# Designing a nanobody against a glutaredoxin-like protein

The target was a glutaredoxin-like protein from Actinomycetes.

Target sequence: MADSQASTSPQSSDRQAIEVYWRPGCPFCRRLMRALRGSGLTLREVNIWEDAEAAARVRSVADGNETVPTVFIGDRALVNPSSRQVFAAIGHQPPPRLWDRLRGR

Starting nanobody (both chains numbered sequentially): QVQLQESGGGLVQAGGSLRLSCAASGYTVSTDGMGWYRQAPGKEREFVAAIFPGGSTDYADSVKGRFTISRDNAKNTVYLQMNSLKPEDTAVYYCAAFDEYTNRPLYWGQGTQVTVSS

Backbone model:
């Protein structure tokens, strides 16, 4: 009896799930989230002012500071990253012009 | 010691223009981020505009296309040019300097009142 269905979990967008920790009134956060949303990435946006555990998580990777934006890719943390640094961390090529991205280029 | 001093507020009719200034001392506007925030009575302070260390800018959706943030590095001053003013732009406007390590608006001016009459 051949049973070749051992691996049923696809490597899905979960490996590219990006958690962006932010706070209200942070232009650095706005800039980063705009760039990441424009690239088609799925973002989980976490407001640290509404979530004490989220704020503590940021402090644990940012030398005790509540530095935002902070991006998590699983357990990997990027403190105050550029969008290019986020793309590099996930293996994503830098996005082309917006119109080209809409055409799948 | 960081000190920020806003000026240029006042009363203006809807559709008019104002230019706010924020003179900084103890902080270098050319290499650090600066922003404008505003607070209407009974509301939380809200983001208006920012100029980043590299010179790029960002604006709240409600002011984009009408407001322009700029800086004059020789005068260590940041400006907010406000055109096509609306009554809903009425607020106390604050200049803010961001802490480079936390990206928090750590230093604030005393504010300047902008009142837009219909």
């Amino acid at each position: 009896m051949a049973d070749s269905q051992a691996s049923t979990s696809p490597q899905s967008s979960d490996r590219q799930a990006i958690e962006v920790y932010w706070r209200p009134g942070c232009p650095f956060c706005r800039r980063l989230m705009r760039a990441l949303r424009g690239s088609g990435l799925t973002l989980r946006e976490v407001n640290i002012w509404e979530d004490a555990e989220a704020a503590a998580r940021v402090r644990s990777v940012a030398d005790g500071n509540e530095t935002v934006p902070t991006v998590f890719i699983g357990d990997r943390a990027l403190v105050n990253p550029s969008s290019r640094q986020v793309f590099a961390a996930i293996g994503h090529q830098p996005p082309p012009r917006l119109w080209d991205r809409l055409r799948g280029r | 010691q960081v000190q920020l001093q806003e000026s240029g507020g006042g009363l203006v009719q809807a559709g008019g223009s104002l230019r706010l200034s924020c003179a900084a001392s103890g902080y270098t506007v050319s290499t650090d981020g600066m922003g404008w925030y505003r607070q209407a009575p009974g509301k939380e302070r809200e983001f208006v505009a920012a100029i980043f260390p590299g010179g790029s800018t960002d604006y709240a959706d409600s002011v984009k296309g009408r407001f322009t943030i700029s800086r004059d590095n020789a005068k260590n001053t940041v400006y907010l040019q406000m055109n096509s003013l609306k009554p809903e732009d009425t607020a106390v406007y604050y200049c803010a300097a961001f802490d480079e390590y936390t990206n928090r608006p750590l230093y604030w001016g005393q504010g300047t009142q902008v009142t837009v009459s219909s």

All structures and effects described here were predicted by computation and judged at the interface, not measured.

## 1. F52E and N103I

Together, F52E in CDR2 and N103I in CDR3 were predicted to be very harmful. In the starting design, which served as the first template, Phe52 lay against the target's Pro27, Phe28 and Arg31. The binder's Asn103 touched target Phe28 and hydrogen-bonded to Arg23, Val68 and Asn80. The mutant could not be placed reliably, and either mutation might have been responsible.

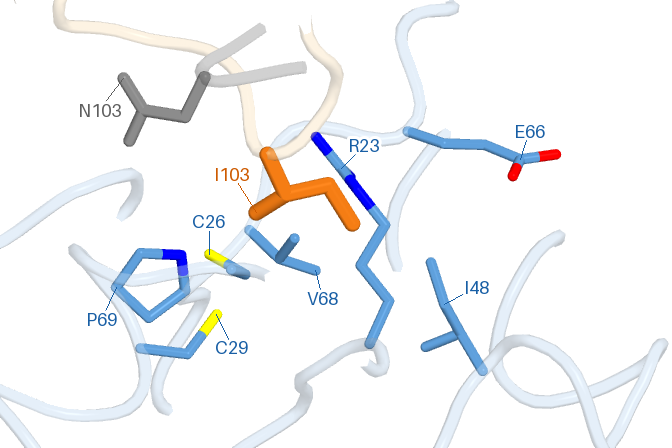
N103I overlaid on the template's pose near target Arg23, Val68 and Pro69, with the old side chain gray, the new one orange and target residues blue. Each close-up shows one of several predicted models, with close polar atoms joined by dashes; some don't hold up in repeat predictions, and the text doesn't count them.

## 2. D58A and N103F

The pair D58A and N103F was predicted to be severely harmful, leaving no dependable binding pose. Asp58, in CDR2, had formed salt bridges with the target's helical Arg30 and Arg34. Alanine lacks that charge, and phenylalanine lacks the hydrogen-bonding amide of Asn103. The two losses could not be separated.

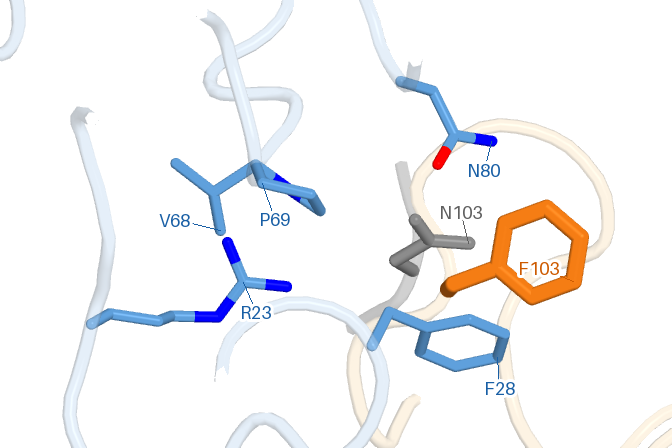
N103F overlaid on the template's pose near target Phe28, Val68 and Asn80.

## 3. S56E

The CDR2 mutation S56E was predicted to be helpful. Serine had hydrogen-bonded to target Arg31, whereas glutamate formed a salt bridge with it, probably a better match for the positive charge. The binder's Arg104 also lost contact with target Arg23, which may have eased repulsion. This mutant became the template.

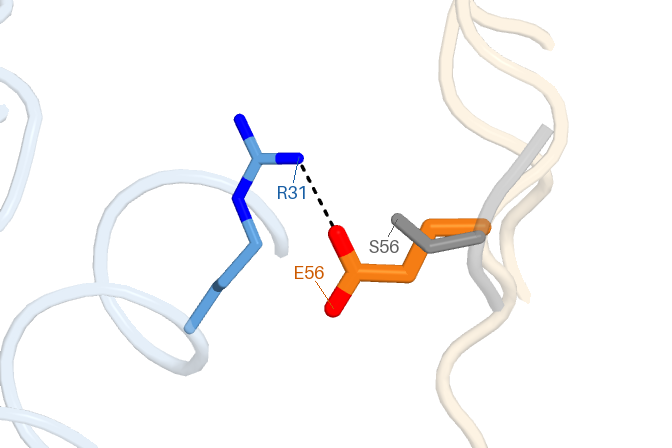
S56E beside target Arg31.

## 4. G54E and E100D

Combining G54E in CDR2 with E100D in CDR3 was predicted to be helpful. Neither original residue had touched the target consistently. Glu54 now joined Glu56 in pairing with target Arg31, while Asp100 only grazed target Asn80. The salt bridge was the likelier source of the gain, although neither mutation was tested alone. Both entered the template.

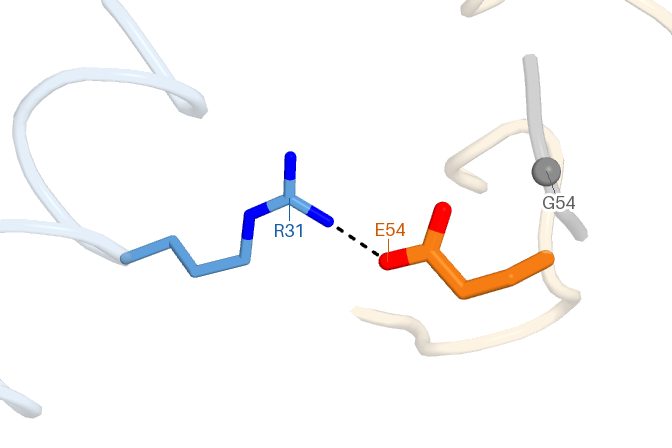
G54E beside target Arg31.

## 5. E54M and R104K

A mutant carrying E54M and R104K was predicted to be very harmful. Uncharged Met54 gave up the salt bridge to target Arg31 and found no lasting replacement. In CDR3, Arg104 had again been close to the like-charged target Arg23, which Lys104 only brushed. The pose also shifted, so the lost bridge may have been just part of the cause.

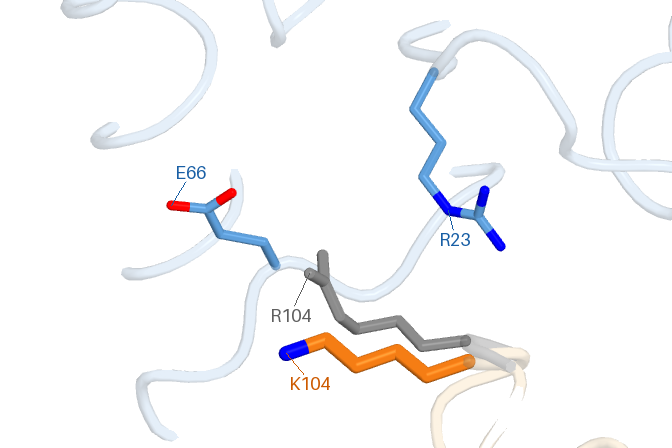
R104K near target Arg23 and Glu66.

## 6. F52H

On its own, F52H was predicted to be highly harmful, and no reliable pose emerged. Histidine kept a flat ring but made it smaller and more polar. The surface formed by target Pro27, Phe28 and Arg31 apparently favored the nonpolar ring of phenylalanine.

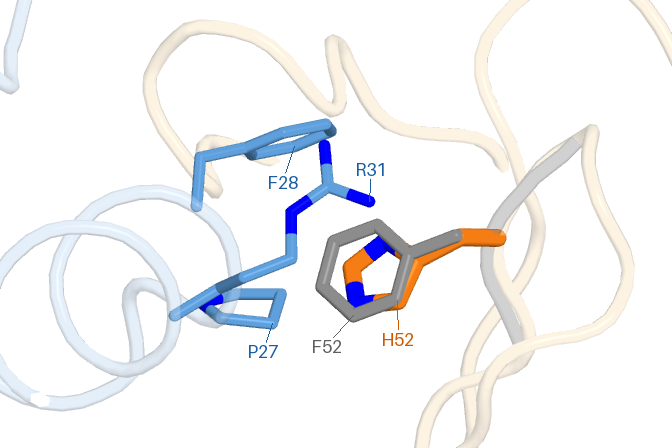
F52H overlaid on the template's pose beside target Pro27, Phe28 and Arg31.

## 7. E56S

The reversion E56S was predicted to be harmful. Glutamate had both lain against target Arg31 and formed a salt bridge with it, but the short serine scarcely reached it. Glu56 therefore seemed to contribute even with Glu54 present.

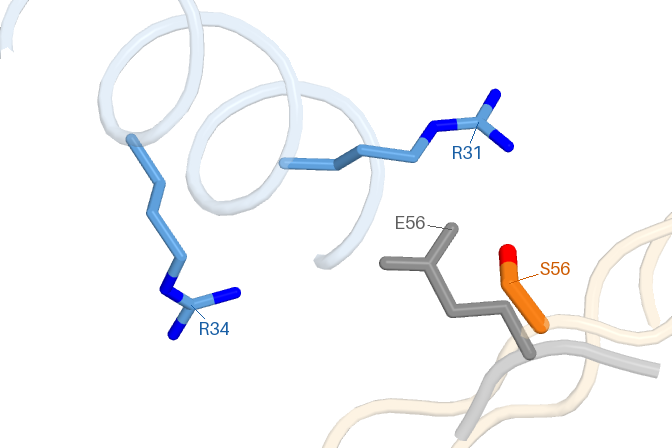
E56S near target Arg31 and Arg34.

## 8. D58Y

The mutation D58Y was predicted to be severely harmful. It replaced the compact, negative partner of target Arg30 and Arg34 with a bulky, neutral ring, and the complex could no longer be modelled with confidence. Lost charge, crowding or both could have been the reason.

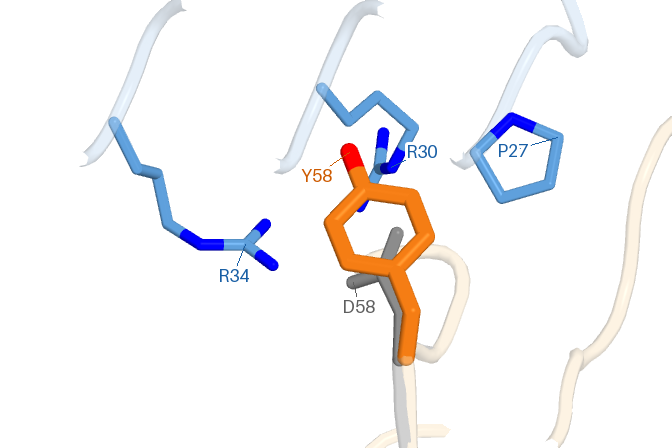
D58Y overlaid on the template's pose near target Pro27, Arg30 and Arg34.

## 9. T102G

In CDR3, T102G was predicted to be very harmful. Threonine had rested against target Asn65, while glycine made only glancing contact with target Arg23, Glu66, Thr67 and Val68. That modest change hardly explained so large an effect, though glycine may also have loosened the loop carrying the binder's Asn103.

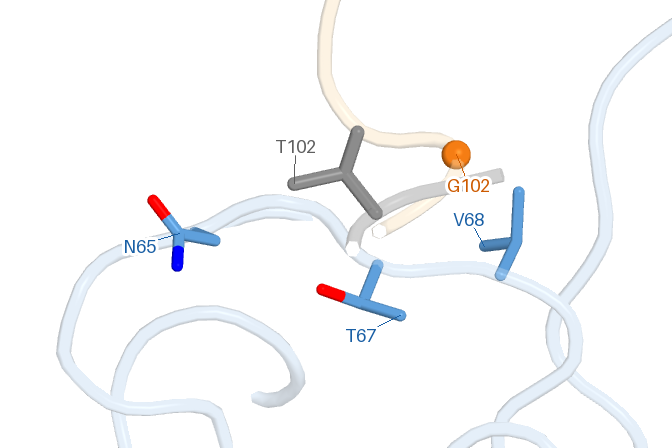
T102G near target Asn65, Thr67 and Val68.

## 10. F98R

Introducing F98R into CDR3 was predicted to be highly harmful, and the binder had no convincing placement. Phe98 had covered target Pro27 and Phe28. Arginine probably suited this nonpolar patch poorly, and it brought positive charge to a face already rich in arginines.

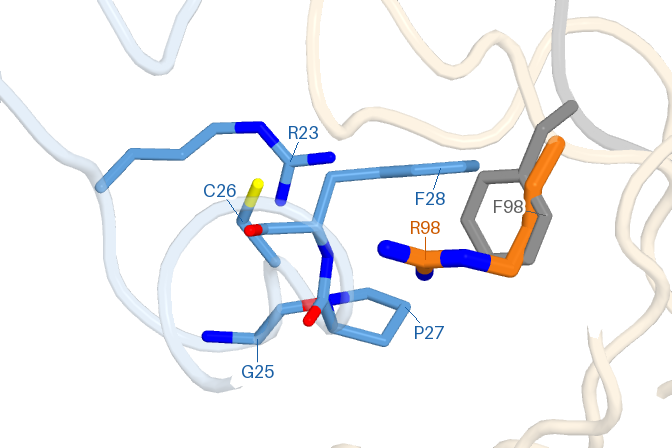
F98R overlaid on the template's pose near target Arg23, Pro27 and Phe28.

## 11. E56D and N103D

The combination of E56D and N103D was predicted to be very harmful, with no trustworthy pose. Asp56 kept the charge that had paired with target Arg31 but had less reach. Asp103 kept the shape of asparagine but lost the side-chain hydrogen-bond donor that could engage the target's Val68 backbone. Either difference might have mattered.

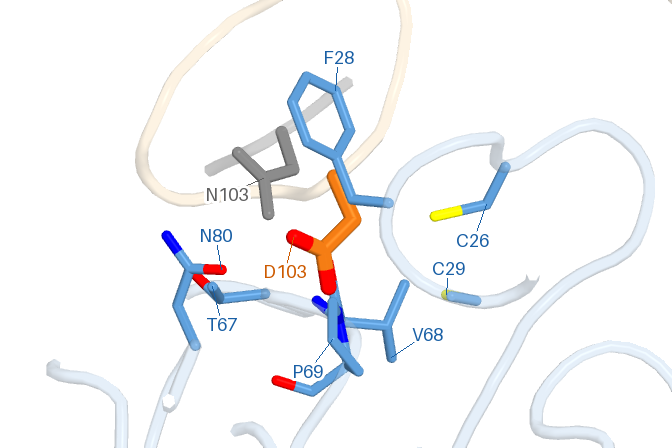
N103D overlaid on the template's pose near target Phe28, Val68 and Asn80.

## 12. T102D and R104K

Together, T102D and R104K were predicted to be harmful. The binder adopted a different pose. Where Thr102 had met target Asn65, Asp102 touched Ser82, hydrogen-bonded to Arg31 and Ser83, and formed a salt bridge with Arg84. The binder's Lys104 skimmed target Ser82 and Gln85, rather than lying near Arg23 as Arg104 had. Attractive local contacts thus did not guarantee a better interface overall.

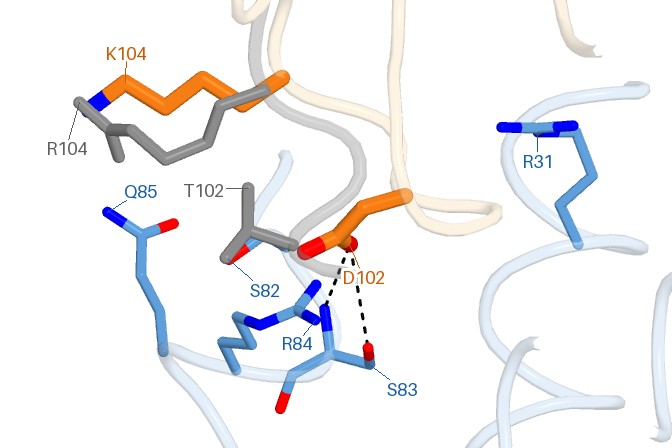
T102D and R104K, with the old binder overlaid on the new pose, near target Arg31, Ser82, Ser83, Arg84 and Gln85.

## 13. D58S

The single mutation D58S was predicted to be severely harmful and gave no reliable pose. Serine is small and polar but cannot form salt bridges with target Arg30 and Arg34. Since both serine and tyrosine fared badly here, the missing negative charge was a better explanation than size.

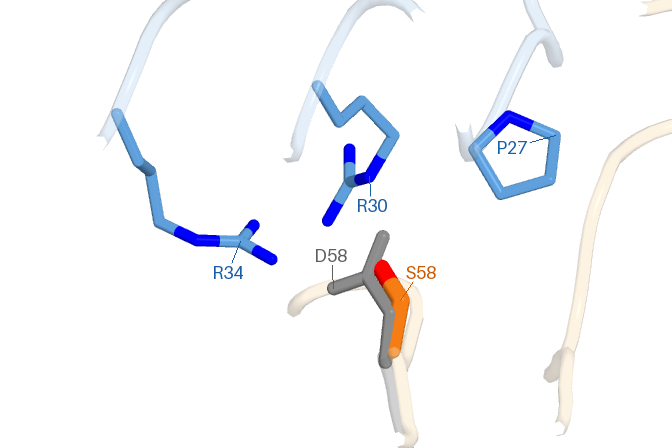
D58S overlaid on the template's pose near target Pro27, Arg30 and Arg34.

## 14. F98Y and T102A

Pairing F98Y with T102A was predicted to be very harmful, and the mutant could not be positioned with confidence. Tyrosine added a hydroxyl to the ring facing target Pro27 and Phe28, while alanine trimmed the side chain that had met target Asn65. Both positions had proved sensitive alone, so neither could be singled out.

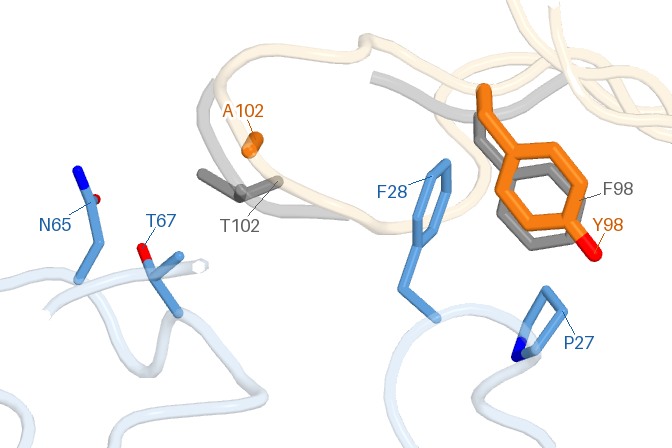
F98Y and T102A near target Pro27, Phe28, Asn65 and Thr67.

## 15. G33V and Y101G

The mutant with G33V in CDR1 and Y101G in CDR3 was predicted to be helpful. Gly33 had made no consistent contact, but valine settled against target Pro27 and Phe28. Gly101 gave up the tyrosine's hydrogen bond to target Asp63, and the binder's framework Phe47 lost contact with Pro27. Fuller coverage of the nonpolar patch plausibly outweighed these losses, though valine was never tested alone. The template took on both mutations.

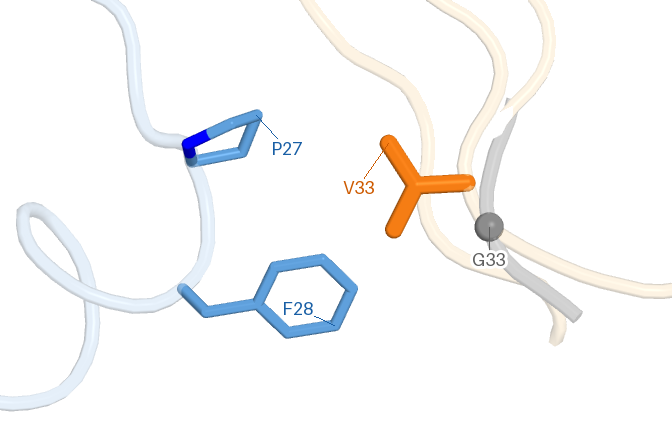
G33V beside target Pro27 and Phe28.

## 16. F52Y and T102D

Jointly, F52Y and T102D were predicted to be highly harmful, yielding no dependable pose. Tyrosine added a polar group to the ring lying on target Pro27, Phe28 and Arg31. Thr102 now only grazed target Thr67, but aspartate there had earlier accompanied a change of pose, so the hydroxyl could not be blamed alone.

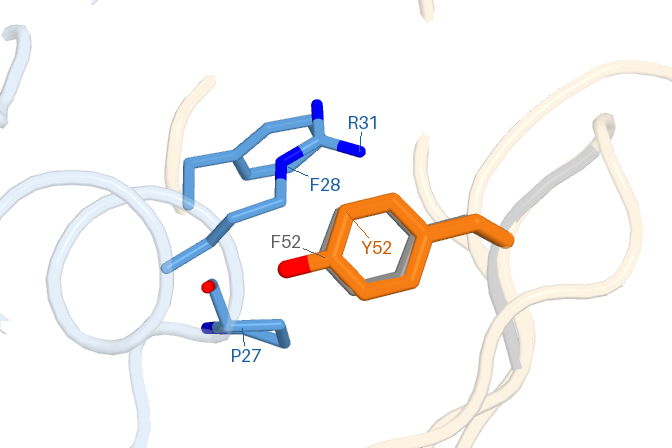
F52Y overlaid on the template's pose beside target Pro27, Phe28 and Arg31.

## 17. N103G

Removing a side chain with N103G was predicted to be harmful. Glycine retained the backbone hydrogen bond to target Arg23 but lost the contact with Phe28 and the hydrogen bonds to Asn80 and the Val68 backbone. This suggested that the asparagine side chain contributed, although a pose survived without it.

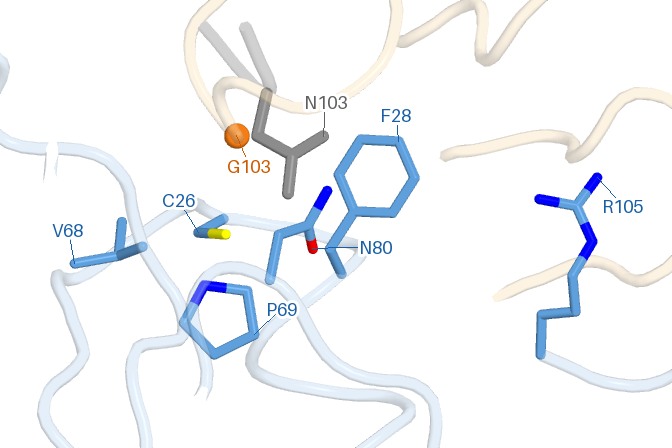
N103G near target Phe28, Val68 and Asn80.

## 18. D32N and F52I

The mutations D32N and F52I were together predicted to be very harmful, and no credible pose was found. Asp32, in CDR1, had made only marginal contact with target Phe28. Isoleucine kept position 52 nonpolar but lacked the flat ring that had spanned target Pro27, Phe28 and Arg31. F52I was the likelier cause, but it was not isolated.

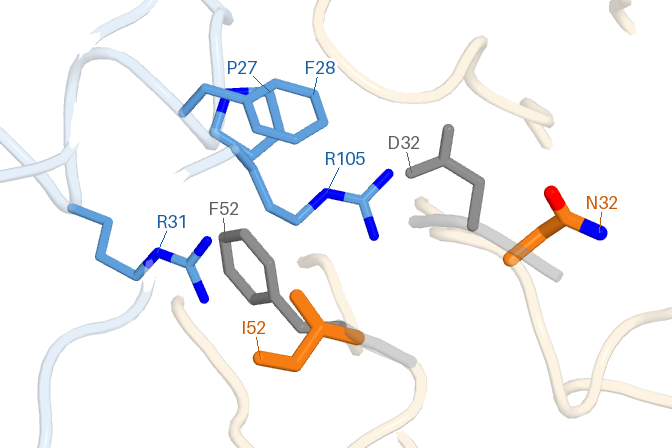
F52I and D32N overlaid on the template's pose near target Pro27, Phe28 and Arg31.

## What the predictions favored

The best design was the template from mutant 15, carrying G33V, G54E, S56E, E100D and Y101G. Its interface was modelled confidently and was predicted to be far better than the starting one.

Final nanobody: QVQLQESGGGLVQAGGSLRLSCAASGYTVSTDVMGWYRQAPGKEREFVAAIFPEGETDYADSVKGRFTISRDNAKNTVYLQMNSLKPEDTAVYYCAAFDDGTNRPLYWGQGTQVTVSS

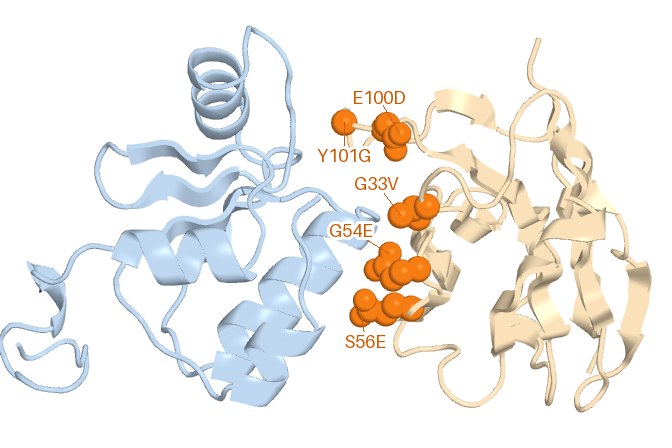
The final complex, with the target pale blue, the binder pale orange and side chains that differ from the start shown as orange spheres.

The predictions favored nonpolar cover for target Pro27 and Phe28, supplied by the binder's Val33, Phe52 and Phe98, with Ala50 also against Pro27. Beside that patch, they favored acidic CDR2 residues facing the target's helical arginines: Glu54 and Glu56 for Arg31, and Asp58 for Arg30 and Arg34.

The target's loops were best served by a small, neutral amide, Asn103, hydrogen-bonding to Val68 and Asn80 and, through its backbone, to Arg23. The binder's Tyr37 and Phe47 met target Gly25, and its Phe47 and Tyr59 met Arg30, but these positions were never varied.

The predictions argued against neutralizing Glu56 or Asp58, replacing Phe52 or Phe98, or stripping the side chain from Asn103. Thr102 was also best left alone, even though it made little contact in the final design.